User: The target is a stress-response A/B barrel domain-containing protein from the Bacteroidota/Chlorobiota group.
Target sequence: MLKHIVMFKLKEDYQGKDKSSLAKEIKEALEKLPSLIPQIKHYEVGINQLDDPRAYDIVLVSAFENKDELEIYRNHSAHKKTLEFILERALDAKVVDYFI
Starting nanobody: QVQLVESGGGLVQAGGSLRLSCAVSGRISEIAAMGWFRQAPGKEREFVATIILEYDITLYADSVKGRFTISRDTAKNMVFLQMNSLKIEDTALYYCAVLGRRGYIAFEPAETYSYWGQGTQVTVSS

Structure prediction before any mutation:
């Protein structure tokens, strides 16, 4: 199994919506992907709830069978549309990939 | 080496349009993103727009969204910025920028980009 973990730091404001609203929108968009992309074996989206100046705002915790299935996910049209949505609202992203 | 050359700047009345071009020359094995930044006198350089080549995703600063359109010509290594409904606040030196490597990184900070042009002046008059 390949774990794919992504953290996003969001803008404080985007088109009149605050960070909390942006995080909820991103979570909803991400949570549609498991029904569209069979390669996803695990998919959890968490919104940061503790006040820490070091904290990012939202995390994706996902799993795939192997690297090839992760690449199918990355190139899927539904993923690309969701990524565009996220990048309009995000300041930064960090990724960790590891095998279990 | 990589060189970036901007063109298409000039003087235009408010409400008008301009099209900026940027030609990328030299040997570069990967271009991950191509973007536009601007700097008004006495201000910091600010993000305008970028195109992320792997996914063909475009990003825009809020101040230009709906008015400006970024596009590219992959065969000629060119990026364009169509600027419509220009405002006096759009007056700045406009820079083309290129990210020459891939990865999950932020695309709005100027520090992300590896190569820069000399800039082309856009002046919007009332």
């Amino acid at each position: 199994m390949l774990k794919h973990i992504v953290m996003f730091k969001l803008k404080e404001d985007y088109q009149g919506k605050d960070k909390s609203s942006l995080a909820k929108e991103i979570k909803e968009a991400l949570e549609k992907l498991p029904s569209l992309i069979p390669q996803i074996k695990h998919y959890e989206v968490g919104i940061n709830q503790l006040d820490d100046p070091r904290a990012y705002d939202i995390v994706l915790v996902s799993a795939f069978e192997n690297k090839d299935e992760l690449e199918i996910y990355r190139n899927h049209s539904a993923h690309k549309k969701t990524l565009e949505f996220i990048l309009e609202r995000a300041l930064d992203a960090k990724v960790v990939d590891y095998f279990i | 080496q990589v060189q970036l050359v901007e063109s298409g700047g000039g003087l235009v009345q408010a409400g008008g349009s301009l099209r900026l071009s940027c030609a990328v020359s030299g040997r570069i094995s990967e271009i991950a993103a191509m973007g536009w930044f601007r700097q008004a006198p006495g201000k910091e350089r600010e993000f305008v727009a970028t195109i992320i080549l792997e996914y063909d995703i475009t990003l825009y600063a809020d101040s230009v969204k709906g008015r400006f359109t970024i596009s590219r010509d992959t065969a000629k290594n060119m990026v364009f910025l169509q600027m419509n409904s220009l405002k006096i606040e759009d007056t700045a030196l406009y820079y083309c920028a290129v990210l020459g490597r891939r990865g999950y990184i932020a695309f709005e900070p100027a520090e992300t980009y590896s190569y820069w042009g000399q800039g082309t002046q856009v002046t919007v008059s009332s």
Residues are numbered sequentially along each chain. The first variant combines I57R in CDR2 with A106K and E108W in CDR3. How does it compare with the starting design?

Reply: Everything here, structures and binding effects alike, is computed, not measured. Predicted binding is greatly reduced, so the starting design remains the running best. There, I57 lies against the target's L83 and E84, E108 forms a salt bridge with its K11, and A106 only grazes L91 and D92. The variant has no reliable modelled placement. Arginine probably suits the greasy L83 poorly, and tryptophan cannot replace E108's charge, but the three mutations can't be separated.

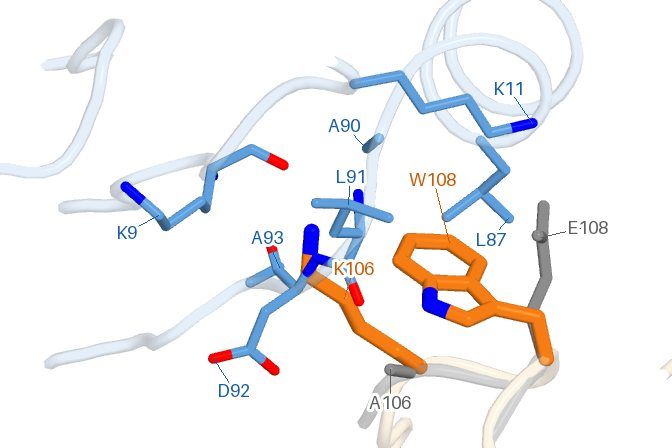
A106K and E108W near the target's K11, L91 and D92, with the old side chains in gray, the new ones in orange and the target's residues in blue. Only one of the repeated predictions is pictured each time, with dashes for its possible hydrogen bonds; the text goes by what most predictions agree on, which may be fewer bonds.

User: Next, two CDR2 mutations on the starting design: T58M and L59Y.

Reply: This variant is predicted to bind much more weakly, and it is not carried forward. L59 rests on the target's L87 and E88, while T58 has only slight contact with E84. With both changed, the model no longer places the binder dependably. Tyrosine is bulkier and more polar than leucine, which may disturb the fit at 59, though T58M could share the blame.

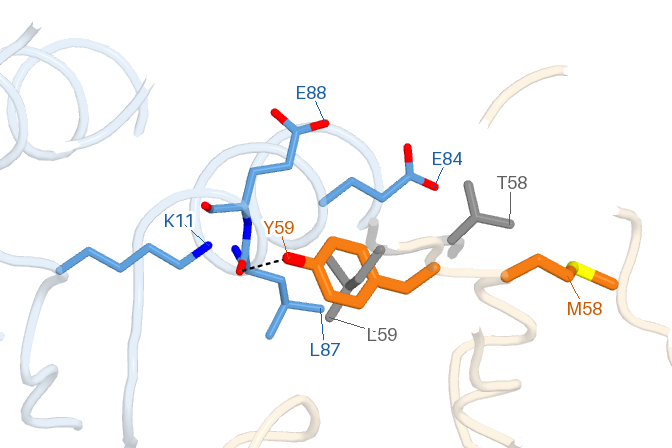
T58M and L59Y beside the target's E84, L87 and E88.

User: What about T58K in CDR2 together with E108Y in CDR3?

Reply: Predicted binding is improved, and this variant becomes the running best. Y108 gives up the salt bridge with the target's K11 but packs against that same residue, and its side chain hydrogen-bonds to the backbone of L87. K58 still only brushes E84, and the neighbouring A106 now packs on D92. Tyrosine's ring and hydroxyl plausibly offer more than a single charge pair did, but T58K came along too, so the gain belongs to the pair.

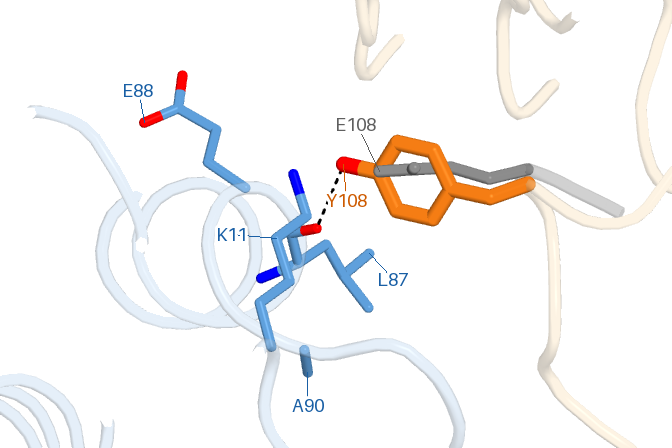
E108Y beside the target's K11, L87, E88 and A90.

User: Now L59T by itself, on that new design.

Reply: L59T is predicted to bind much more weakly, so L59 stays. Leucine's contacts with L87 and E88 give way to a model with no trustworthy pose. This is a single mutation, so the loss is its own. Threonine is smaller and more polar, and likely covers the target's L87 less well.

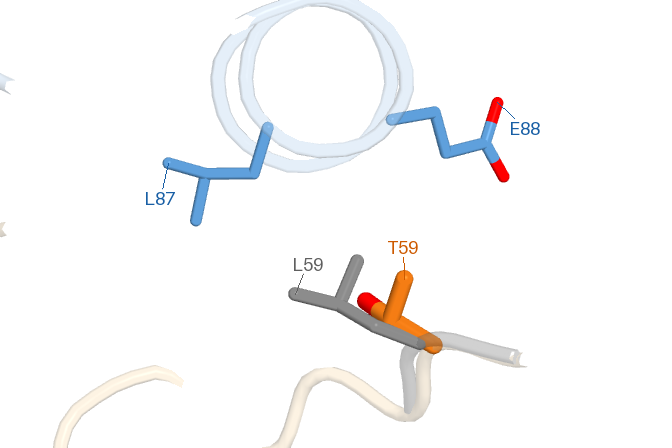
L59T beside the target's L87 and E88.

User: Moving to CDR3, what does I105W do alone?

Reply: Predicted binding is greatly improved, and I105W joins the running best. The isoleucine has only faint contact with the target's D92 and A93. The tryptophan packs on L83, L87 and A93, and nearby F107 now packs on L87 as well. A large aromatic side chain probably buries more of this nonpolar patch than isoleucine can.

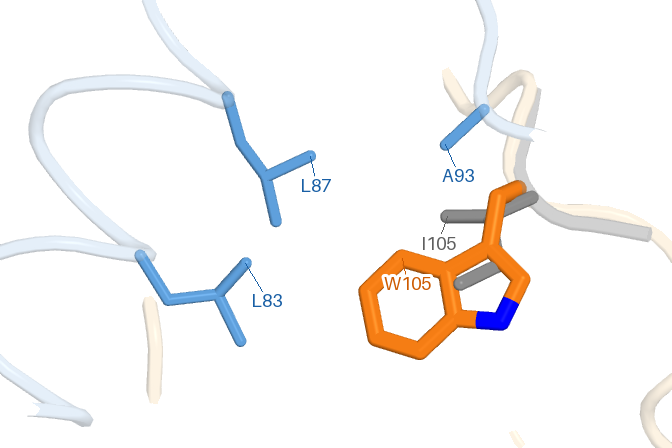
I105W against the target's L83, L87 and A93.

User: And I57N alone, back in CDR2?

Reply: The variant is predicted to bind far more weakly, and the running best keeps I57. The isoleucine packs on the target's L83 and E84; with asparagine, the modelled complex loses its dependable pose. The likely reason is polarity: an amide is a poor partner for L83's hydrocarbon side chain.

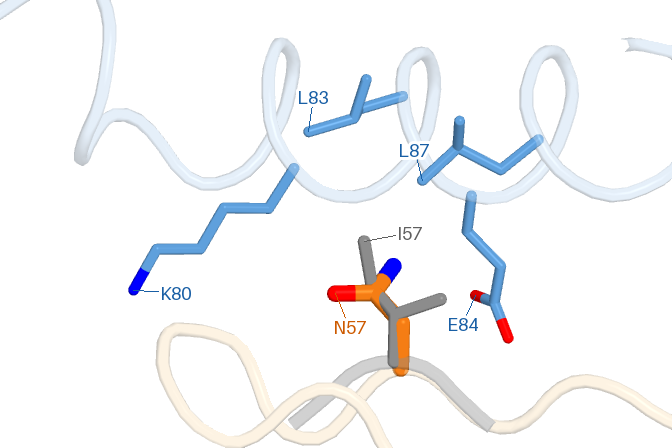
I57N near the target's K80, L83, E84 and L87.

User: Suppose I57N is combined with L59I, also in CDR2, and Y108G in CDR3.

Reply: Predicted binding is again much reduced, and nothing is carried forward. All three positions touch the target in the running best: I57 at L83 and E84, L59 at L87 and E88, Y108 at K11 and L87. None keeps a reliable modelled contact. I57N is already costly alone, and glycine has no side chain to replace tyrosine's, so this variant says little about L59I.

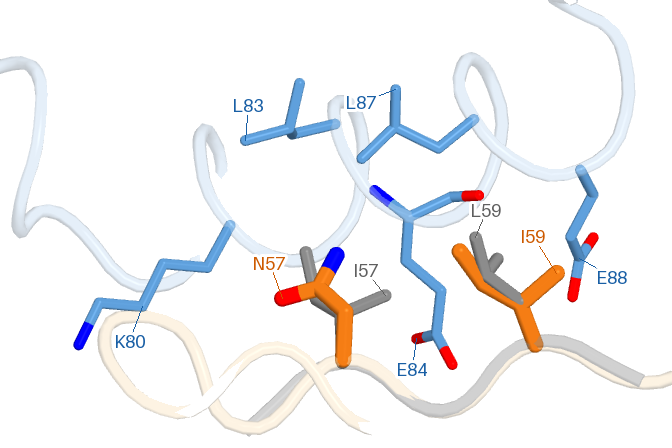
I57N and L59I near the target's L83, E84, L87 and E88.

User: Y108S, then, as a single CDR3 mutation.

Reply: It is predicted to bind much more weakly, leaving Y108 in place. The tyrosine packs on the target's K11 and its side chain hydrogen-bonds to the backbone of L87; the serine variant has no settled pose. Serine keeps a hydroxyl but loses the ring, so the hydroxyl alone is probably not enough.

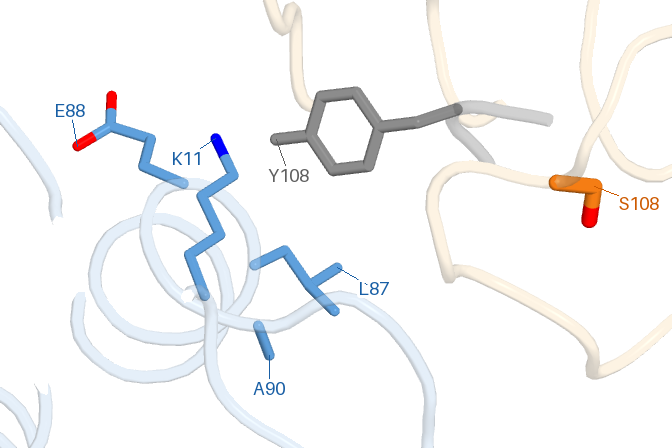
Y108S beside the target's K11, L87, E88 and A90.

User: Three CDR3 mutations together: A106R, Y108L and T112G.

Reply: Predicted binding falls sharply, so the running best is unchanged. R106 still packs on the target's D92, as A106 did, but L108 makes only light contact with K11, L87, E88 and A90. Elsewhere L59 no longer packs on E88 and K65 loses its hydrogen bond to Y14, while D62 gains one to Q15. T112 has no steady target contact before or after. Leucine cannot form tyrosine's side-chain hydrogen bond, a probable part of the loss, though the variant doesn't isolate it.

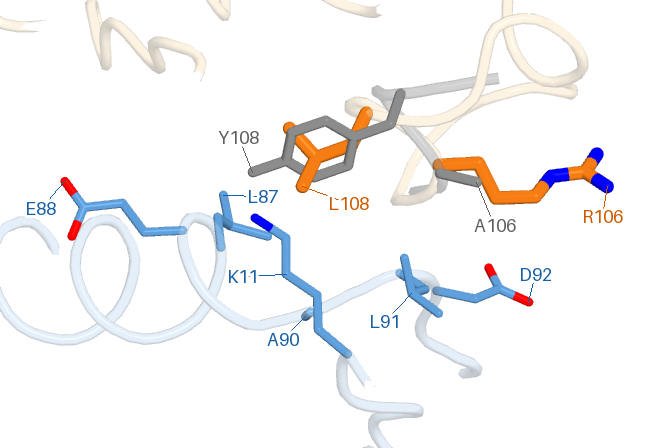
A106R and Y108L near the target's K11, L87 and D92.

User: How does Y108K fare on its own?

Reply: Much worse: predicted binding is strongly reduced, and Y108 is retained. Its packing on K11 and its hydrogen bond to L87's backbone are replaced by an uncertain pose. Lysine brings a positive charge towards the target's own lysine, K11, so repulsion may add to the loss of the aromatic ring.

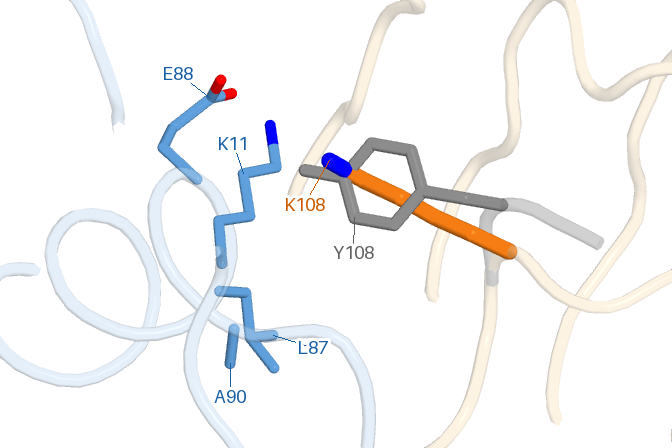
Y108K beside the target's K11, L87, E88 and A90.

User: And A106R with Y108L, leaving T112 alone?

Reply: This pair is also predicted to bind much more weakly and is not adopted. R106 packs on the target's D92, yet L108 merely grazes K11 and A90, without the tyrosine's hydrogen bond. The glycine at 112 is therefore not needed for a large loss. Since the contact at 106 survives, the weakened one at 108 is the likelier cause, but the pair alone cannot prove it.

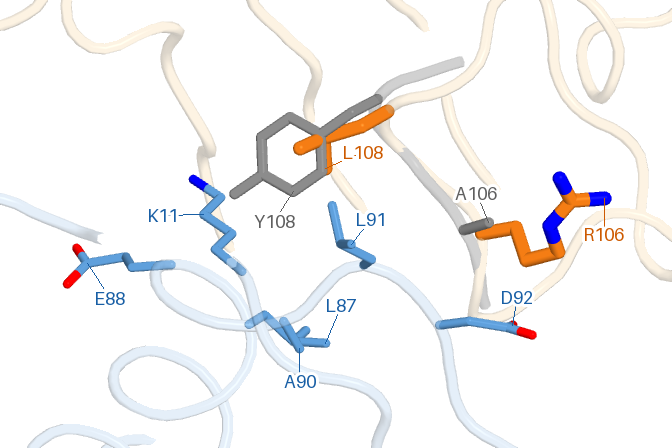
A106R and Y108L near the target's K11, A90 and D92.

User: In CDR2, Y55K and L59T together?

Reply: Predicted binding is greatly reduced, and neither mutation is kept. Y55 packs on the target's K80 and L83, and L59 on L87 and E88; the variant has no firm placement for either replacement. L59T is already very costly alone, so the effect of Y55K stays hidden. A lysine facing K80 would bring two positive charges together, which is unlikely to help.

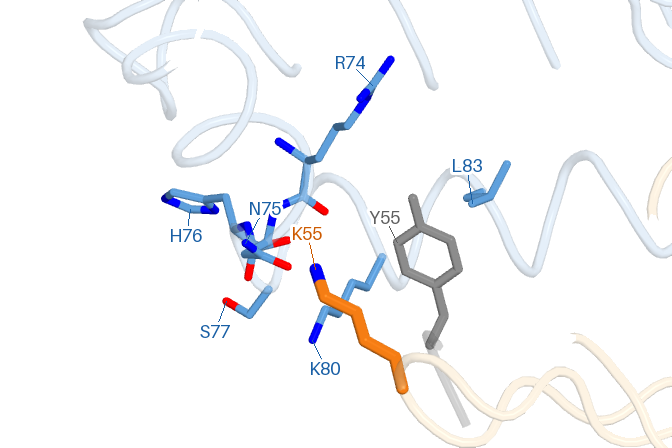
Y55K near the target's R74, K80 and L83.

User: I57S, as a single mutation?

Reply: The variant is predicted to bind far more weakly, so I57 remains. Its contacts with the target's L83 and E84 are lost to an unreliable pose, as with asparagine. Serine is both smaller and more polar than isoleucine, and probably leaves L83 poorly covered.

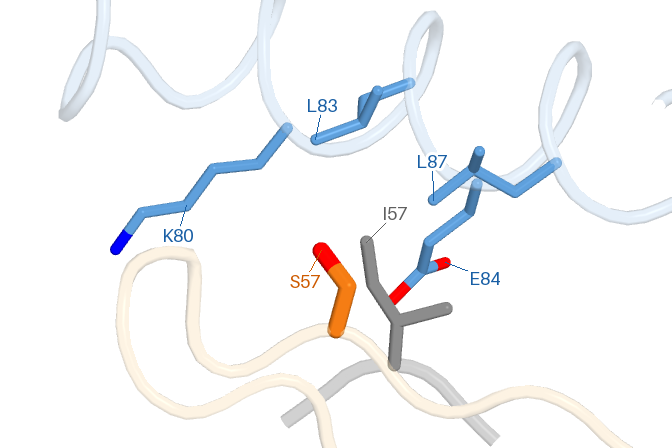
I57S near the target's K80, L83, E84 and L87.

User: What if I52P in CDR2 is paired with F107Y in CDR3?

Reply: Predicted binding drops by a large margin, and the running best stands. Y107 packs on the target's L87 just as F107 does. I52 has only a slight contact with L87, and P52 has none that is steady. W105 gains packing on F8, but L59 loses its contact with E88. Proline restricts the backbone, which may have shifted CDR2, though the pair leaves that open.

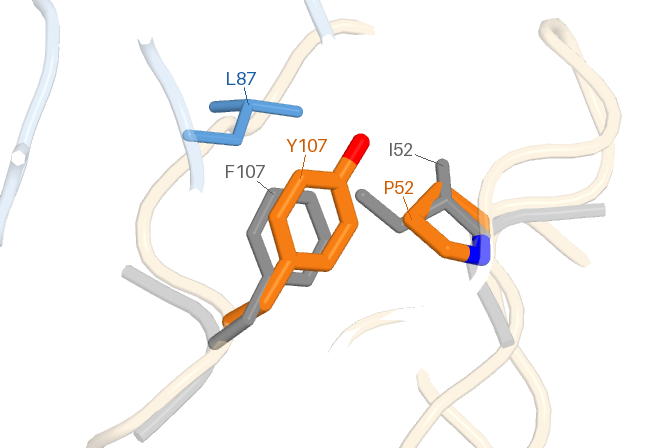
I52P and F107Y near the target's L87.

User: Next come I57D, L59M and A106W together.

Reply: This variant is predicted to bind much more weakly and is set aside. I57's contacts with L83 and E84, L59's with L87 and E88, and A106's with D92 all lack a reliable counterpart. Aspartate at 57 would put a negative charge near the target's E84, a plausible source of trouble, but L59M and A106W cannot be judged from this combination.

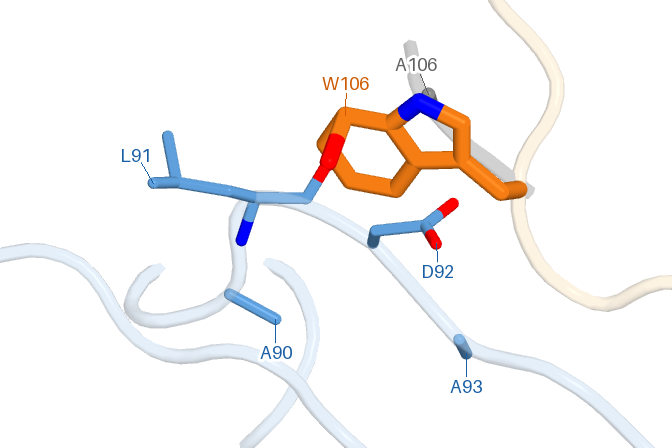
A106W near the target's A90, L91, D92 and A93.

User: And L59K with F107V and Y108F?

Reply: Predicted binding is again greatly reduced, and all three original residues stay. L59 and F107 both pack on the target's L87, while Y108 packs on K11 and hydrogen-bonds to L87's backbone; the variant has no dependable pose. Phenylalanine keeps the ring but lacks the hydroxyl needed for that bond. Which of the three mutations matters most is unresolved.

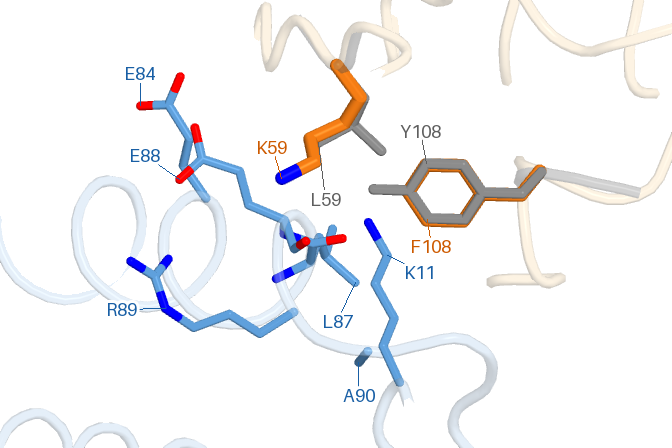
L59K and Y108F near the target's K11, L87 and E88.

User: I57L and L59F keep both CDR2 positions hydrophobic. What happens?

Reply: The pair is predicted to bind much more weakly, so it is not carried forward. Both new side chains do make contact: L57 with the target's K80, L83 and E84, and F59 with E84, L87 and E88. However, K65 loses its hydrogen bond to Y14 and its salt bridge with E88, and the binder's E54 comes near the like-charged E71. Those changes may outweigh the added packing, so hydrophobic character alone is not sufficient here.

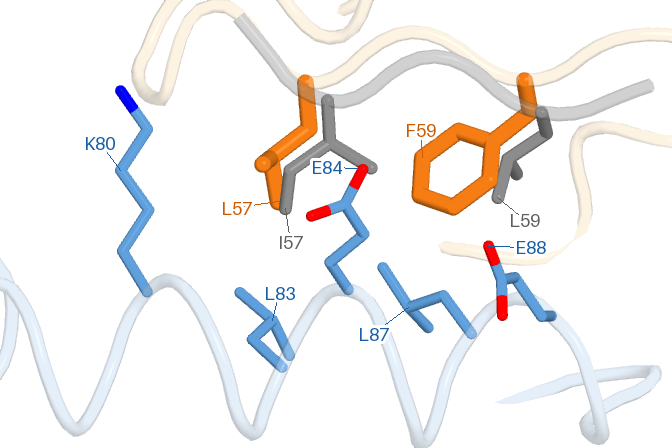
I57L and L59F near the target's K80, L83, E84, L87 and E88.

User: M34V, in CDR1?

Reply: Predicted binding is improved, and M34V enters the running best. Neither M34 nor V34 has a steady contact with the target. The one gain noted is a backbone-to-backbone hydrogen bond between W105 and the target's A93. Any effect is presumably indirect, and the contacts don't explain how it arises.

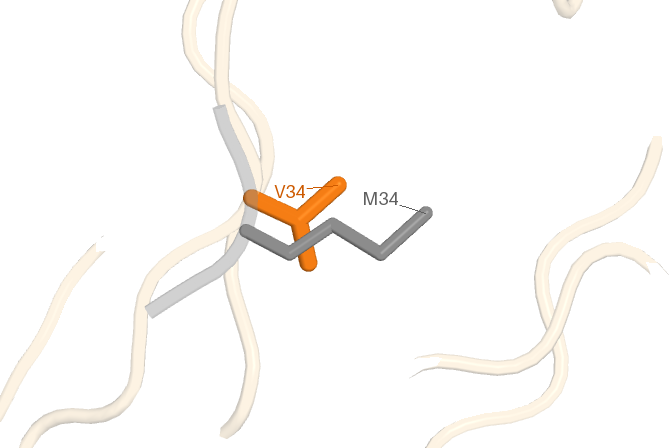
M34V in the binder, with no target residue close enough to be drawn.

User: Last, Y55W in CDR2 with R102S and A106R in CDR3.

Reply: This variant is predicted to bind more tightly and becomes the running best. Y55 packs on the target's R74 and L83. W55 packs on R74, K80 and L83, its side chain hydrogen-bonds to R74's backbone, and its own backbone does so to K80. R106 packs on D92, as A106 did, and may benefit from the opposite charge. Position 102 has no steady contact either way, and W105's backbone bond to A93 is lost. The broader contact at 55 is a likely contributor, but the three mutations were not separated.

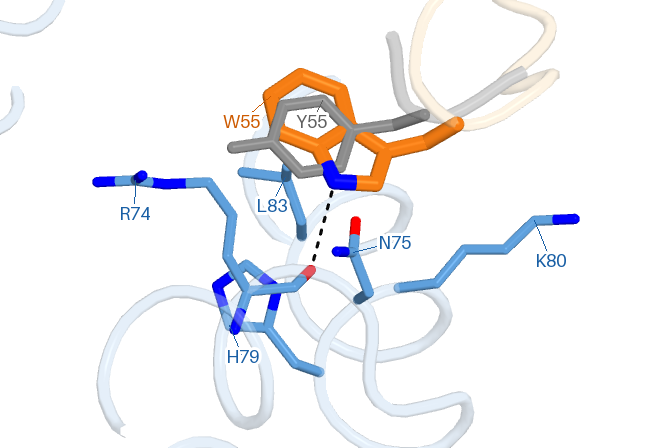
Y55W near the target's R74, K80 and L83.

User: Which design is the best overall?

Reply: That last variant is. It carries M34V, Y55W, T58K, R102S, I105W, A106R and E108Y, and is predicted to bind far more tightly than the starting design.
Final nanobody: QVQLVESGGGLVQAGGSLRLSCAVSGRISEIAAVGWFRQAPGKEREFVATIILEWDIKLYADSVKGRFTISRDTAKNMVFLQMNSLKIEDTALYYCAVLGRSGYWRFYPAETYSYWGQGTQVTVSS

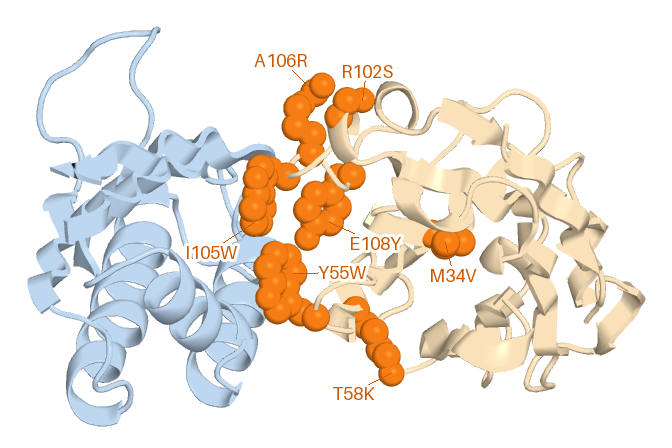
The whole final complex, with the target in pale blue, the binder in pale orange and the side chains that differ from the start as orange spheres.

User: What, then, does this target want from a binder?

Reply: The predictions favor a mostly hydrophobic, aromatic-rich surface over the target's L83 and L87, with polar contacts around its edge.

In CDR2, position 57 favors isoleucine: asparagine and serine each fail alone, and charged residues fail in combinations. Position 59 favors leucine. Threonine fails alone, while isoleucine, methionine, phenylalanine, tyrosine and lysine appear only in losing combinations, so their own effects remain open. At 55 a broad aromatic works, and tryptophan is part of the best design. K65, never changed, pairs with E88 and hydrogen-bonds to Y14, contacts that seem worth protecting.

In CDR3, tryptophan at 105 has the clearest support, a large predicted gain from one mutation. F107 covers L87 and is best left alone, though its replacements were never isolated. Position 108 favors tyrosine, which offers both a ring for K11 and a hydroxyl for L87's backbone; serine and lysine each fail alone. Arginine at 106 is compatible with the best design beside D92, but it does not rescue the variants with leucine at 108.

The things to avoid are polar replacements at 57, threonine at 59, and the loss of tyrosine at 108. Good packing at one position is no guarantee either: I57L with L59F keeps its contacts there and is still predicted to bind much more weakly.